# Reading mutations in a minibinder for a DUF3850 protein

The target is a DUF3850 domain-containing protein from Micromonospora, possibly a single domain of it: MTDLKPGDLLLIGEACSVQFADDRELRLRLVSVDPRPTYQGWVWLTGYVLNDKGLAIDKREVFVQQAGLRVLHAAPALTRRR

The starting design is an 85-residue minibinder: SKKELKKKLKKIAKKMKKIIKILEERGYDDPNARAIKQMARQFLDFYESGNDDKAMALAKQMVEMFKNSADKYPDVFDLLLEAFQ

This is the structural model for those sequences.
Amino acid sequence: MTDLKPGDLLLIGEACSVQFADDRELRLRLVSVDPRPTYQGWVWLTGYVLNDKGLAIDKREVFVQQAGLRVLHAAPALTRRR
Amino acid sequence: SKKELKKKLKKIAKKMKKIIKILEERGYDDPNARAIKQMARQFLDFYESGNDDKAMALAKQMVEMFKNSADKYPDVFDLLLEAFQ
């Protein structure tokens, strides 16, 4: 469904999981997607949480429904190194 | 009613605390166990902050998610279902 790649900027909100409802929404700079099987339609993501200035303030692992992911800014293929 | 919702949430919160304790004491660290713990902790955060509607929505989301893996953690699934009775 979603072709995620490292460096994508993702919006992690309530569509991904109720966990991120209301003021818990995150902007996540994707580092990796865990390929291990888990609950149907759900996936572990690892990434950097960005503040309003676009600066990384934390590194988090989040469990989300793939169908609810929203790519705010796709990484160009040339940024795969970082 | 709001009173019935708060009674349900109190029961669910007790079960969520127990679920976290079981998973931690048993040392379960696979992707599913980690997911259950993260969601249970977020449930407790909603509940303790008075966000009753989102606490209930998250608990229902967890039940839906468990349907495909209940046999992997029968104690955990049973605890969650008991709270809805």

The binder's second and third helices face target strands bearing Trp42, Trp44, Glu61 and Phe63, and loops that include Ser17, Val18, Gln19, Arg24 and Tyr39. All structures and binding effects here are computed, not measured in a laboratory.

Each step mutates the current lead, the best design so far. Residues belong to the binder unless assigned to the target.

## Ala35 to Gly, Gln61 to Glu

Ala35, in helix 2, rests on target Trp44 and Phe63. Gln61, in helix 3, hydrogen-bonds to target Ser17 and the Val18 backbone. What does trimming one and charging the other do?

The design is predicted to bind more tightly and becomes the current lead. Glu61 keeps both bonds, while Gly35 only grazes the rings. Met39 now reaches target Phe63 and Gln42 bonds to target Arg24, perhaps reflecting a closer fit.

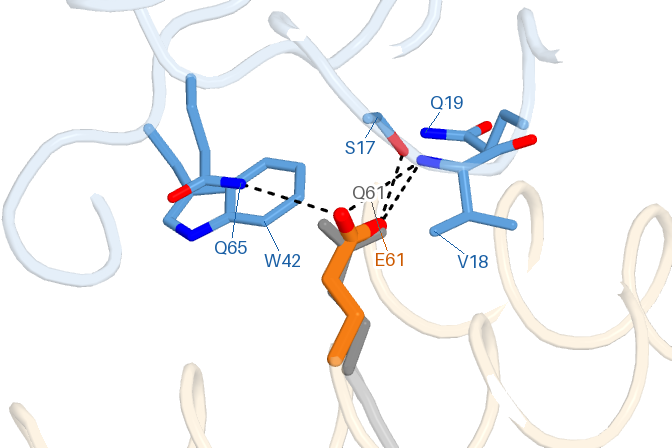
Gln61 to Glu near target Ser17, Val18 and Trp42, with the old side chain gray, the new one orange and target residues blue. Dashes in these pictures mark polar contacts in a single prediction; only those that persist from model to model count as bonds in the text.

## Gly35 to Val, Met65 to Ile

Gly35 makes little contact, while Met65 lies against target Tyr39, Trp42 and Phe63. Do branched side chains suit these spots?

Predicted binding is much weaker. Val35 gains aromatic contacts, but Ile65 misses target Phe63 and Asn32 loses its bond to the target Tyr39 backbone. Stiff branches may fit these rings poorly.

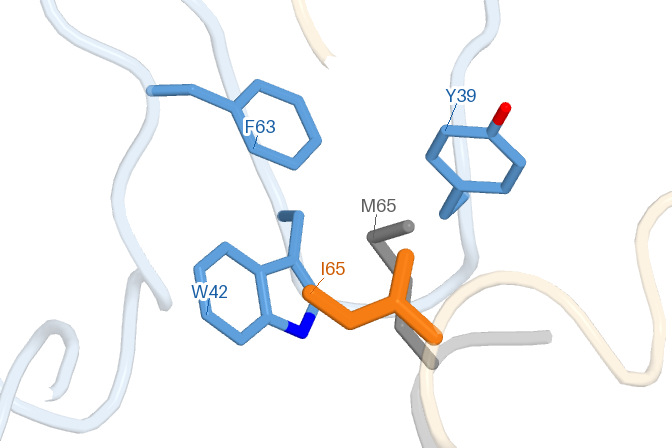
Met65 to Ile beside target Tyr39, Trp42 and Phe63.

## Arg34 to Glu, Lys54 to Pro

Arg34 forms a salt bridge with target Glu61, and Lys54 with target Glu14. What happens without them?

Predicted binding hardly moves, and the lead stays. Both bridges vanish, but so does a repulsion from target Arg36, which now pairs with binder Asp29. These effects may cancel.

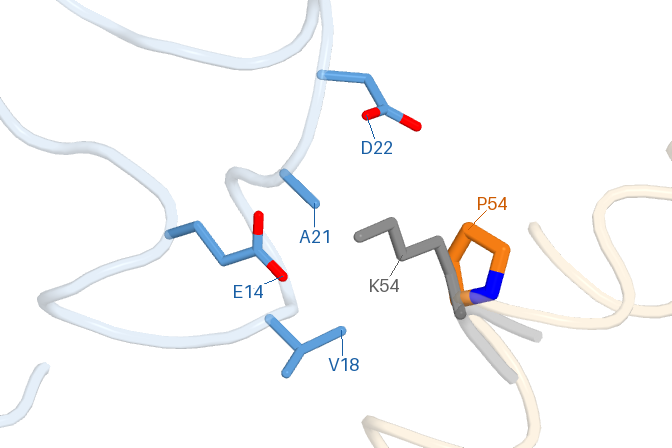
Lys54 to Pro near target Glu14, Val18 and Asp22.

## Leu58 to Phe, Glu61 to Met

Leu58 touches target Val18 and Gln19, and Glu61 bonds to the same loop. How does a greasier pair fare?

It is a far poorer predicted binder. Both residues keep their nonpolar contacts, but methionine cannot replace the hydrogen bonds to target Ser17 and Val18, a likely cost.

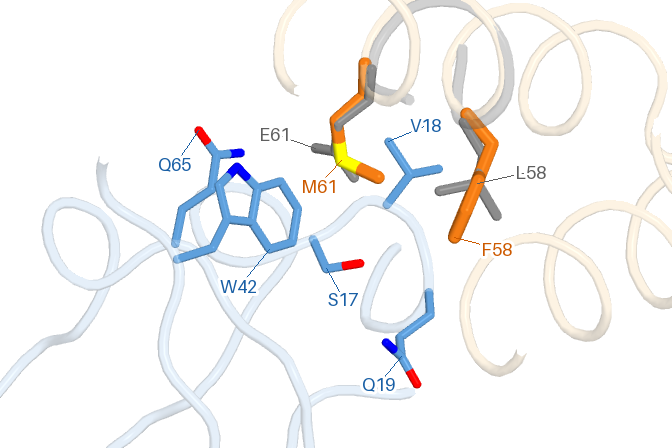
Glu61 to Met and Leu58 to Phe near target Ser17, Val18 and Gln19.

## Pro31 to Lys, Glu61 to His

Pro31, in helix 2, touches target Arg36 and Thr38. Can lysine serve there, with histidine taking over Glu61's loop bonds?

The pair is expected to reduce affinity sharply. Lys31 pairs with target Asp34 but sits near the like-charged Arg36. His61 loses both hydrogen bonds and most contact, plausibly the larger problem.

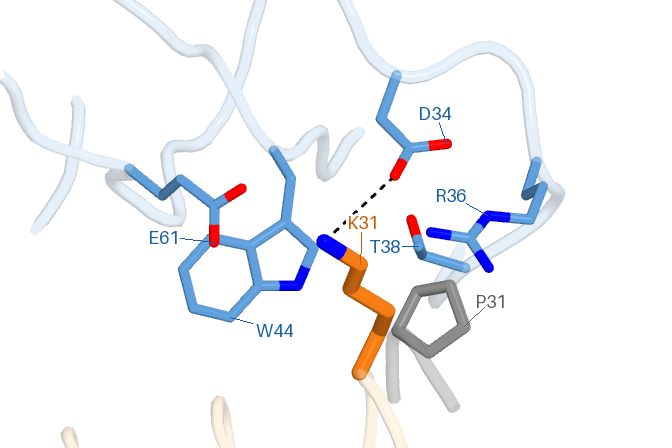
Pro31 to Lys near target Asp34, Arg36 and Trp44.

## Leu58 to Gly, Glu61 to Tyr

Both original residues cover target Val18. What follows when one shrinks and the other grows?

The prediction falls far below the current lead. Gly58 scarcely reaches target Val18, and Tyr61 bonds to the target Glu14 backbone instead of its usual partners. Uncovering the valine and losing those bonds probably both hurt.

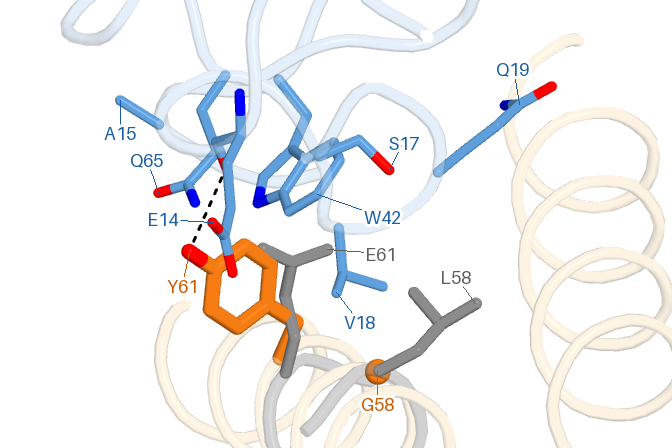
Glu61 to Tyr and Leu58 to Gly near target Glu14, Ser17 and Val18.

## Pro31 to Gly, Gln42 to Glu

Pro31 makes a backbone hydrogen bond to target Trp44, and Gln42, further along helix 2, bonds to target Arg24. Do these substitutions matter?

Predicted affinity is about the same. Gly31 sheds proline's side-chain contacts but keeps the backbone bond, which needs no side chain. Glu42 forms a salt bridge with the arginine, without net gain.

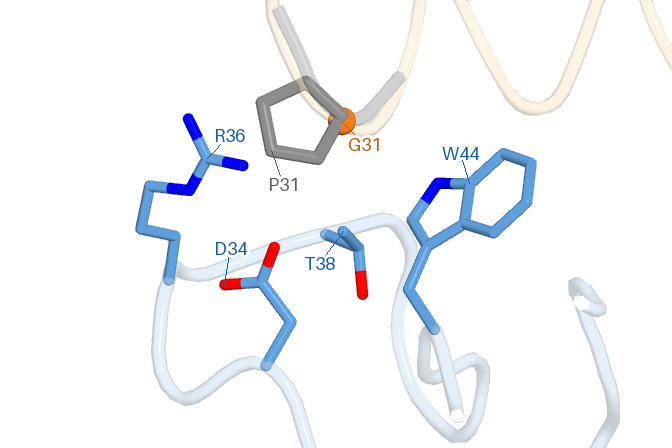
Pro31 to Gly near target Arg36, Thr38 and Trp44.

## Asn32 to Ile, Glu61 to Gln

Asn32 bonds to the target Tyr39 backbone, and Glu61 to target Ser17 and Val18. What comes of isoleucine alongside the original glutamine?

The model scores it level with the current lead, which stays. Ile32 loses its bond but keeps contact. Gln61 preserves both bonds and adds one to target Gln65, suggesting that shape and hydrogen bonding count for more here than charge.

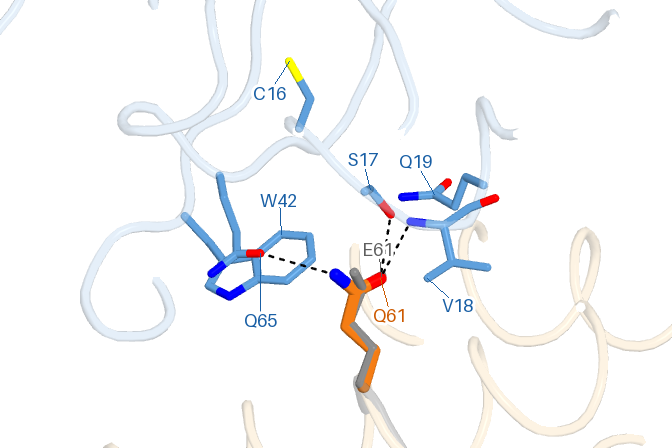
Glu61 to Gln near target Ser17, Val18 and Gln65.

## Met39 to Phe, Lys72 to Glu

Met39 spans target Gln19, Trp42 and Phe63, while loop residue Lys72 bonds to the target Tyr39 backbone. How do a ring and a reversed charge fare?

They are predicted to diminish binding. Phe39 misses target Gln19, Glu72 loses its bond, and Gln38 lets go of the target Glu61 backbone. The rigid ring may displace its helix.

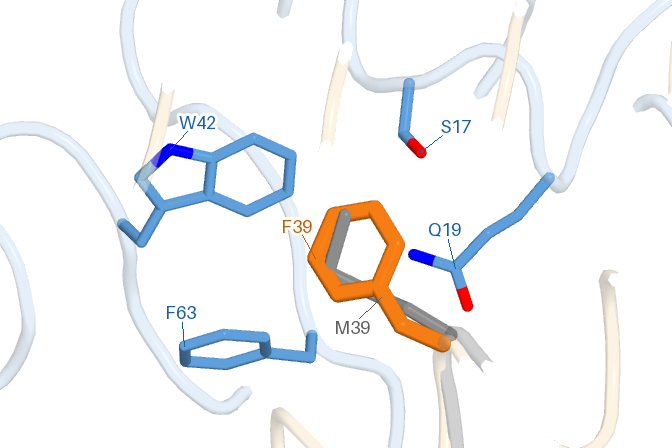
Met39 to Phe near target Gln19, Trp42 and Phe63.

## Gln42 to Met, Glu61 to Arg

Gln42 bonds to target Arg24, and Glu61 to target Ser17 and Val18. Can longer side chains stand in?

This design is predicted to bind much more weakly. Met42 loses its bond, and Arg61 shifts to the backbone of target Glu14 and Ala15. Arginine seems too long for glutamate's niche.

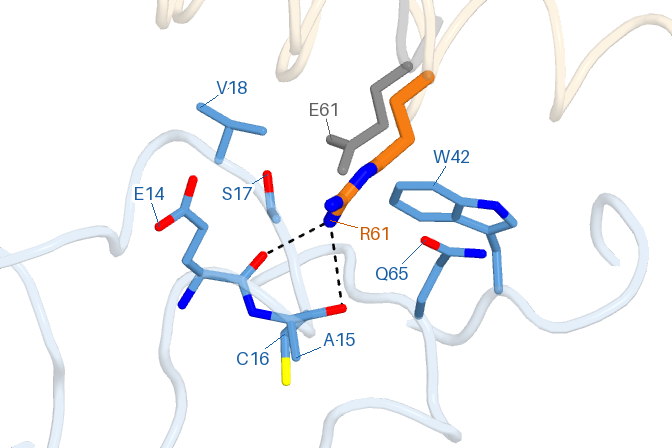
Glu61 to Arg near target Glu14, Ala15 and Trp42.

## Pro31 to Glu, Gln42 to Asp

Pro31 touches target Arg36, and Gln42 bonds to target Arg24. What do acids opposite both arginines achieve?

Expected affinity is essentially unchanged. Both salt bridges form, but Glu31 also nears target Asp34 and Lys72 leaves target Tyr39, possibly offsetting any benefit.

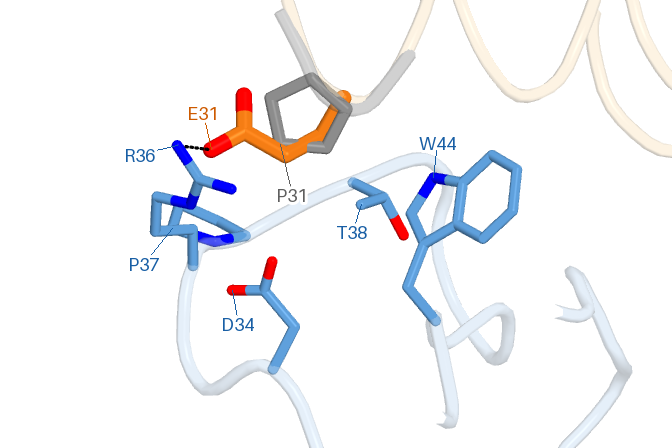
Pro31 to Glu near target Asp34, Arg36 and Trp44.

## Leu58 to Lys, Met65 to Lys

Leu58 lies against target Val18, and Met65 among the target's aromatic rings. Will lysines work here?

Predicted binding drops steeply. Lys58 trades its nonpolar contacts for a bond to target Ser17, Lys65 stays among the rings, and Gln38 loses both bonds to the target backbone. Burying charge on this greasy surface is probably costly.

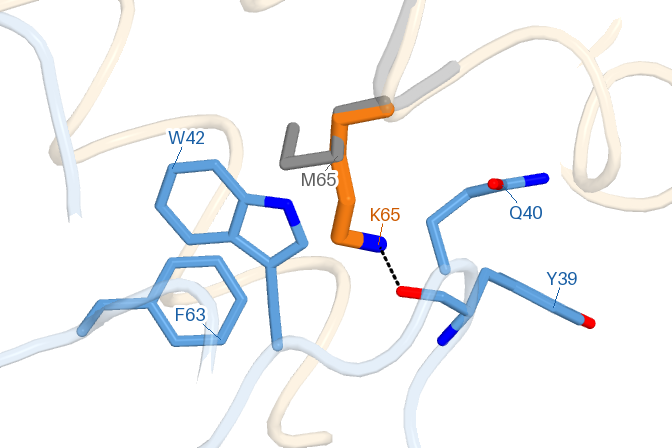
Met65 to Lys near target Tyr39, Trp42 and Phe63.

## Gln42 to Ser, Phe46 to Tyr

Gln42 touches target Gln19 and bonds to Arg24. One helical turn away, Phe46 touches target Val18 and Arg24. What do two hydroxyls bring?

They are predicted to boost binding, and this design becomes the current lead. Ser42 bonds to target Gln19 instead, and Tyr46 keeps its ring contacts while bonding to the target Val18 backbone. Either new bond could explain the gain.

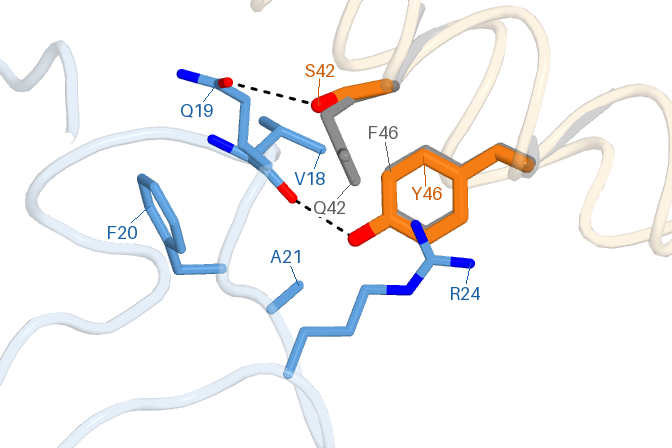
Phe46 to Tyr and Gln42 to Ser near target Val18, Gln19 and Arg24.

## Tyr28 to Phe, Ala70 to Pro

Neither loop residue touches the target consistently. Does changing them register?

The prediction stays about level. Lys72 gains contact with target Thr38, but both mutated positions remain off the interface, which likely explains the indifference.

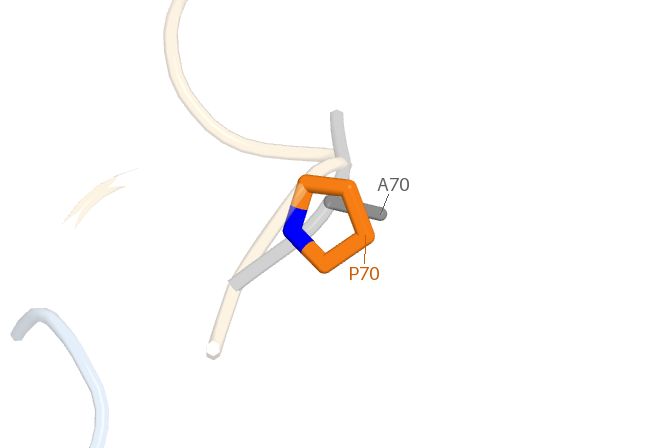
Ala70 to Pro, with no target residue close enough to draw.

## Lys2 to Arg, Lys54 to Leu

Lys2, in helix 1, has no lasting target contact, while Lys54 pairs with target Glu14. How much does that bridge matter?

Apparently little, as predicted binding holds steady. Leu54 still touches target Val18 and Ala21, and Tyr46 adds a bond to the target Gln19 backbone.

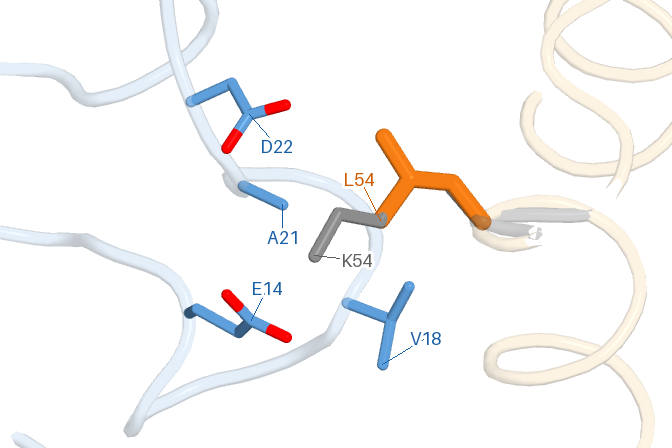
Lys54 to Leu near target Glu14, Val18 and Ala21.

## Phe66 to Gln, Lys72 to Pro

Phe66 leans on target Tyr39, which Lys72 now only brushes. What changes with glutamine and proline?

The result is a comparable predicted binder. Both new residues touch the tyrosine, so an aromatic partner at 66 seems optional.

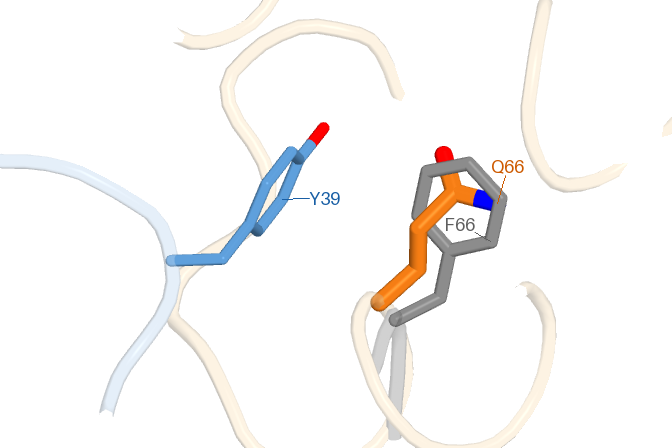
Phe66 to Gln beside target Tyr39.

## Lys2 to Arg, Ile36 to Val

Lys2 lies away from the interface, and Ile36, in helix 2, touches target Tyr39. Do conservative swaps shift anything?

No clear change in affinity is predicted. Val36 keeps the contact, suggesting the missing carbon contributes little.

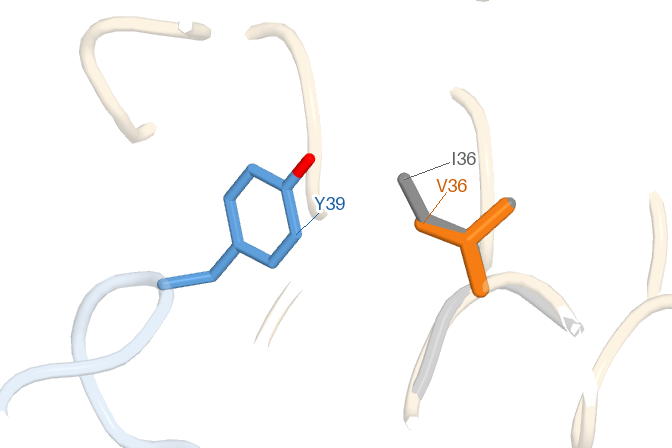
Ile36 to Val beside target Tyr39.

## Pro31 to Val, Ser42 to Trp

Pro31 touches target Arg36, and Ser42 bonds to target Gln19. What does extra bulk do?

The model scores this design below the current lead. Both residues gain contacts, but Trp42 of the binder loses serine's hydrogen bond. Since position 31 has tolerated other changes, the large ring is the likelier cause.

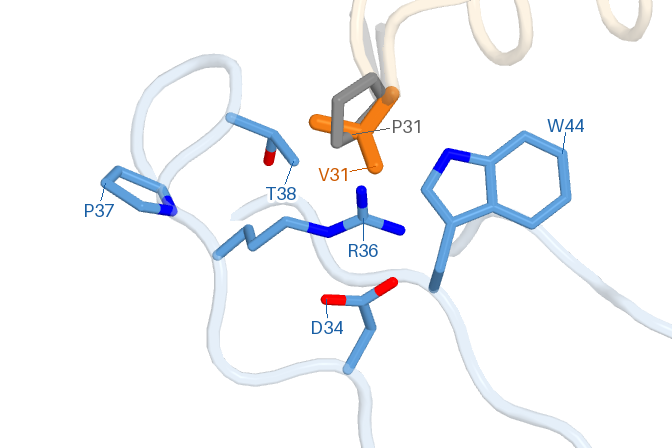
Pro31 to Val near target Arg36, Thr38 and Trp44.

## Arg34 to Gln, Phe66 to Met

Arg34 pairs with target Glu61 but lies near target Arg36, and Phe66 touches target Tyr39. How do glutamine and methionine compare?

Predicted binding is much the same. Gln34 drops both attraction and repulsion, which may balance, and still touches target Trp44. Met66 keeps the tyrosine contact.

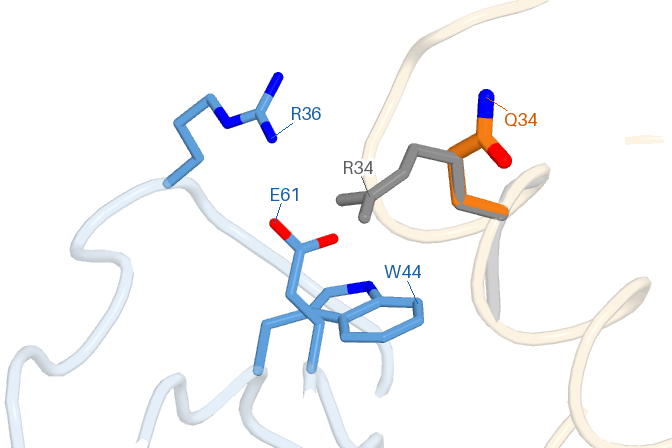
Arg34 to Gln near target Arg36, Trp44 and Glu61.

## What this target wants

The best design carries Ala35 to Gly, Gln61 to Glu, Gln42 to Ser and Phe46 to Tyr, and is predicted to bind more tightly than the start, with a confidently modelled interface: SKKELKKKLKKIAKKMKKIIKILEERGYDDPNARGIKQMARSFLDYYESGNDDKAMALAKEMVEMFKNSADKYPDVFDLLLEAFQ

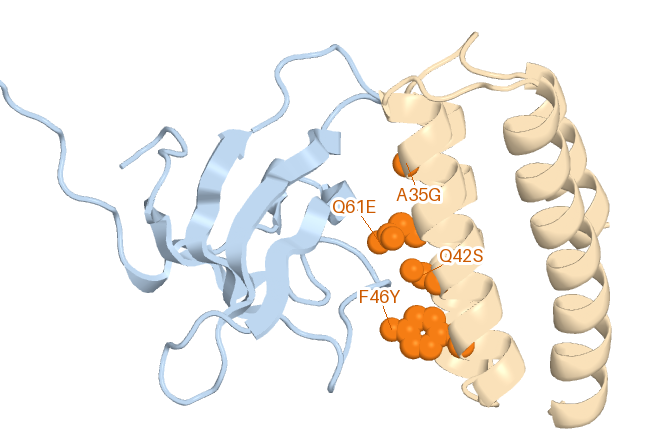
The final complex, with the target pale blue, the binder pale orange and side chains that differ from the start as orange spheres.

Mutations came in pairs, so individual roles are inferences. The predictions favor glutamate or glutamine at binder position 61, bonding to target Ser17 and the Val18 backbone; every design with another residue there fares far worse. They also favor Ser42 and Tyr46 bonding to that same loop, with Leu58 covering target Val18.

Against the target's aromatic rings, the preferred arrangement is flexible methionines at 39 and 65, glycine at 35, and Gln38 bonding to the strand backbone. Positions 31, 34, 54 and 66 appear tolerant, and added salt bridges bring no predicted net gain. The predictions argue against lysines at 58 and 65, branched residues at 35 and 65, and large rings at 39 or 42.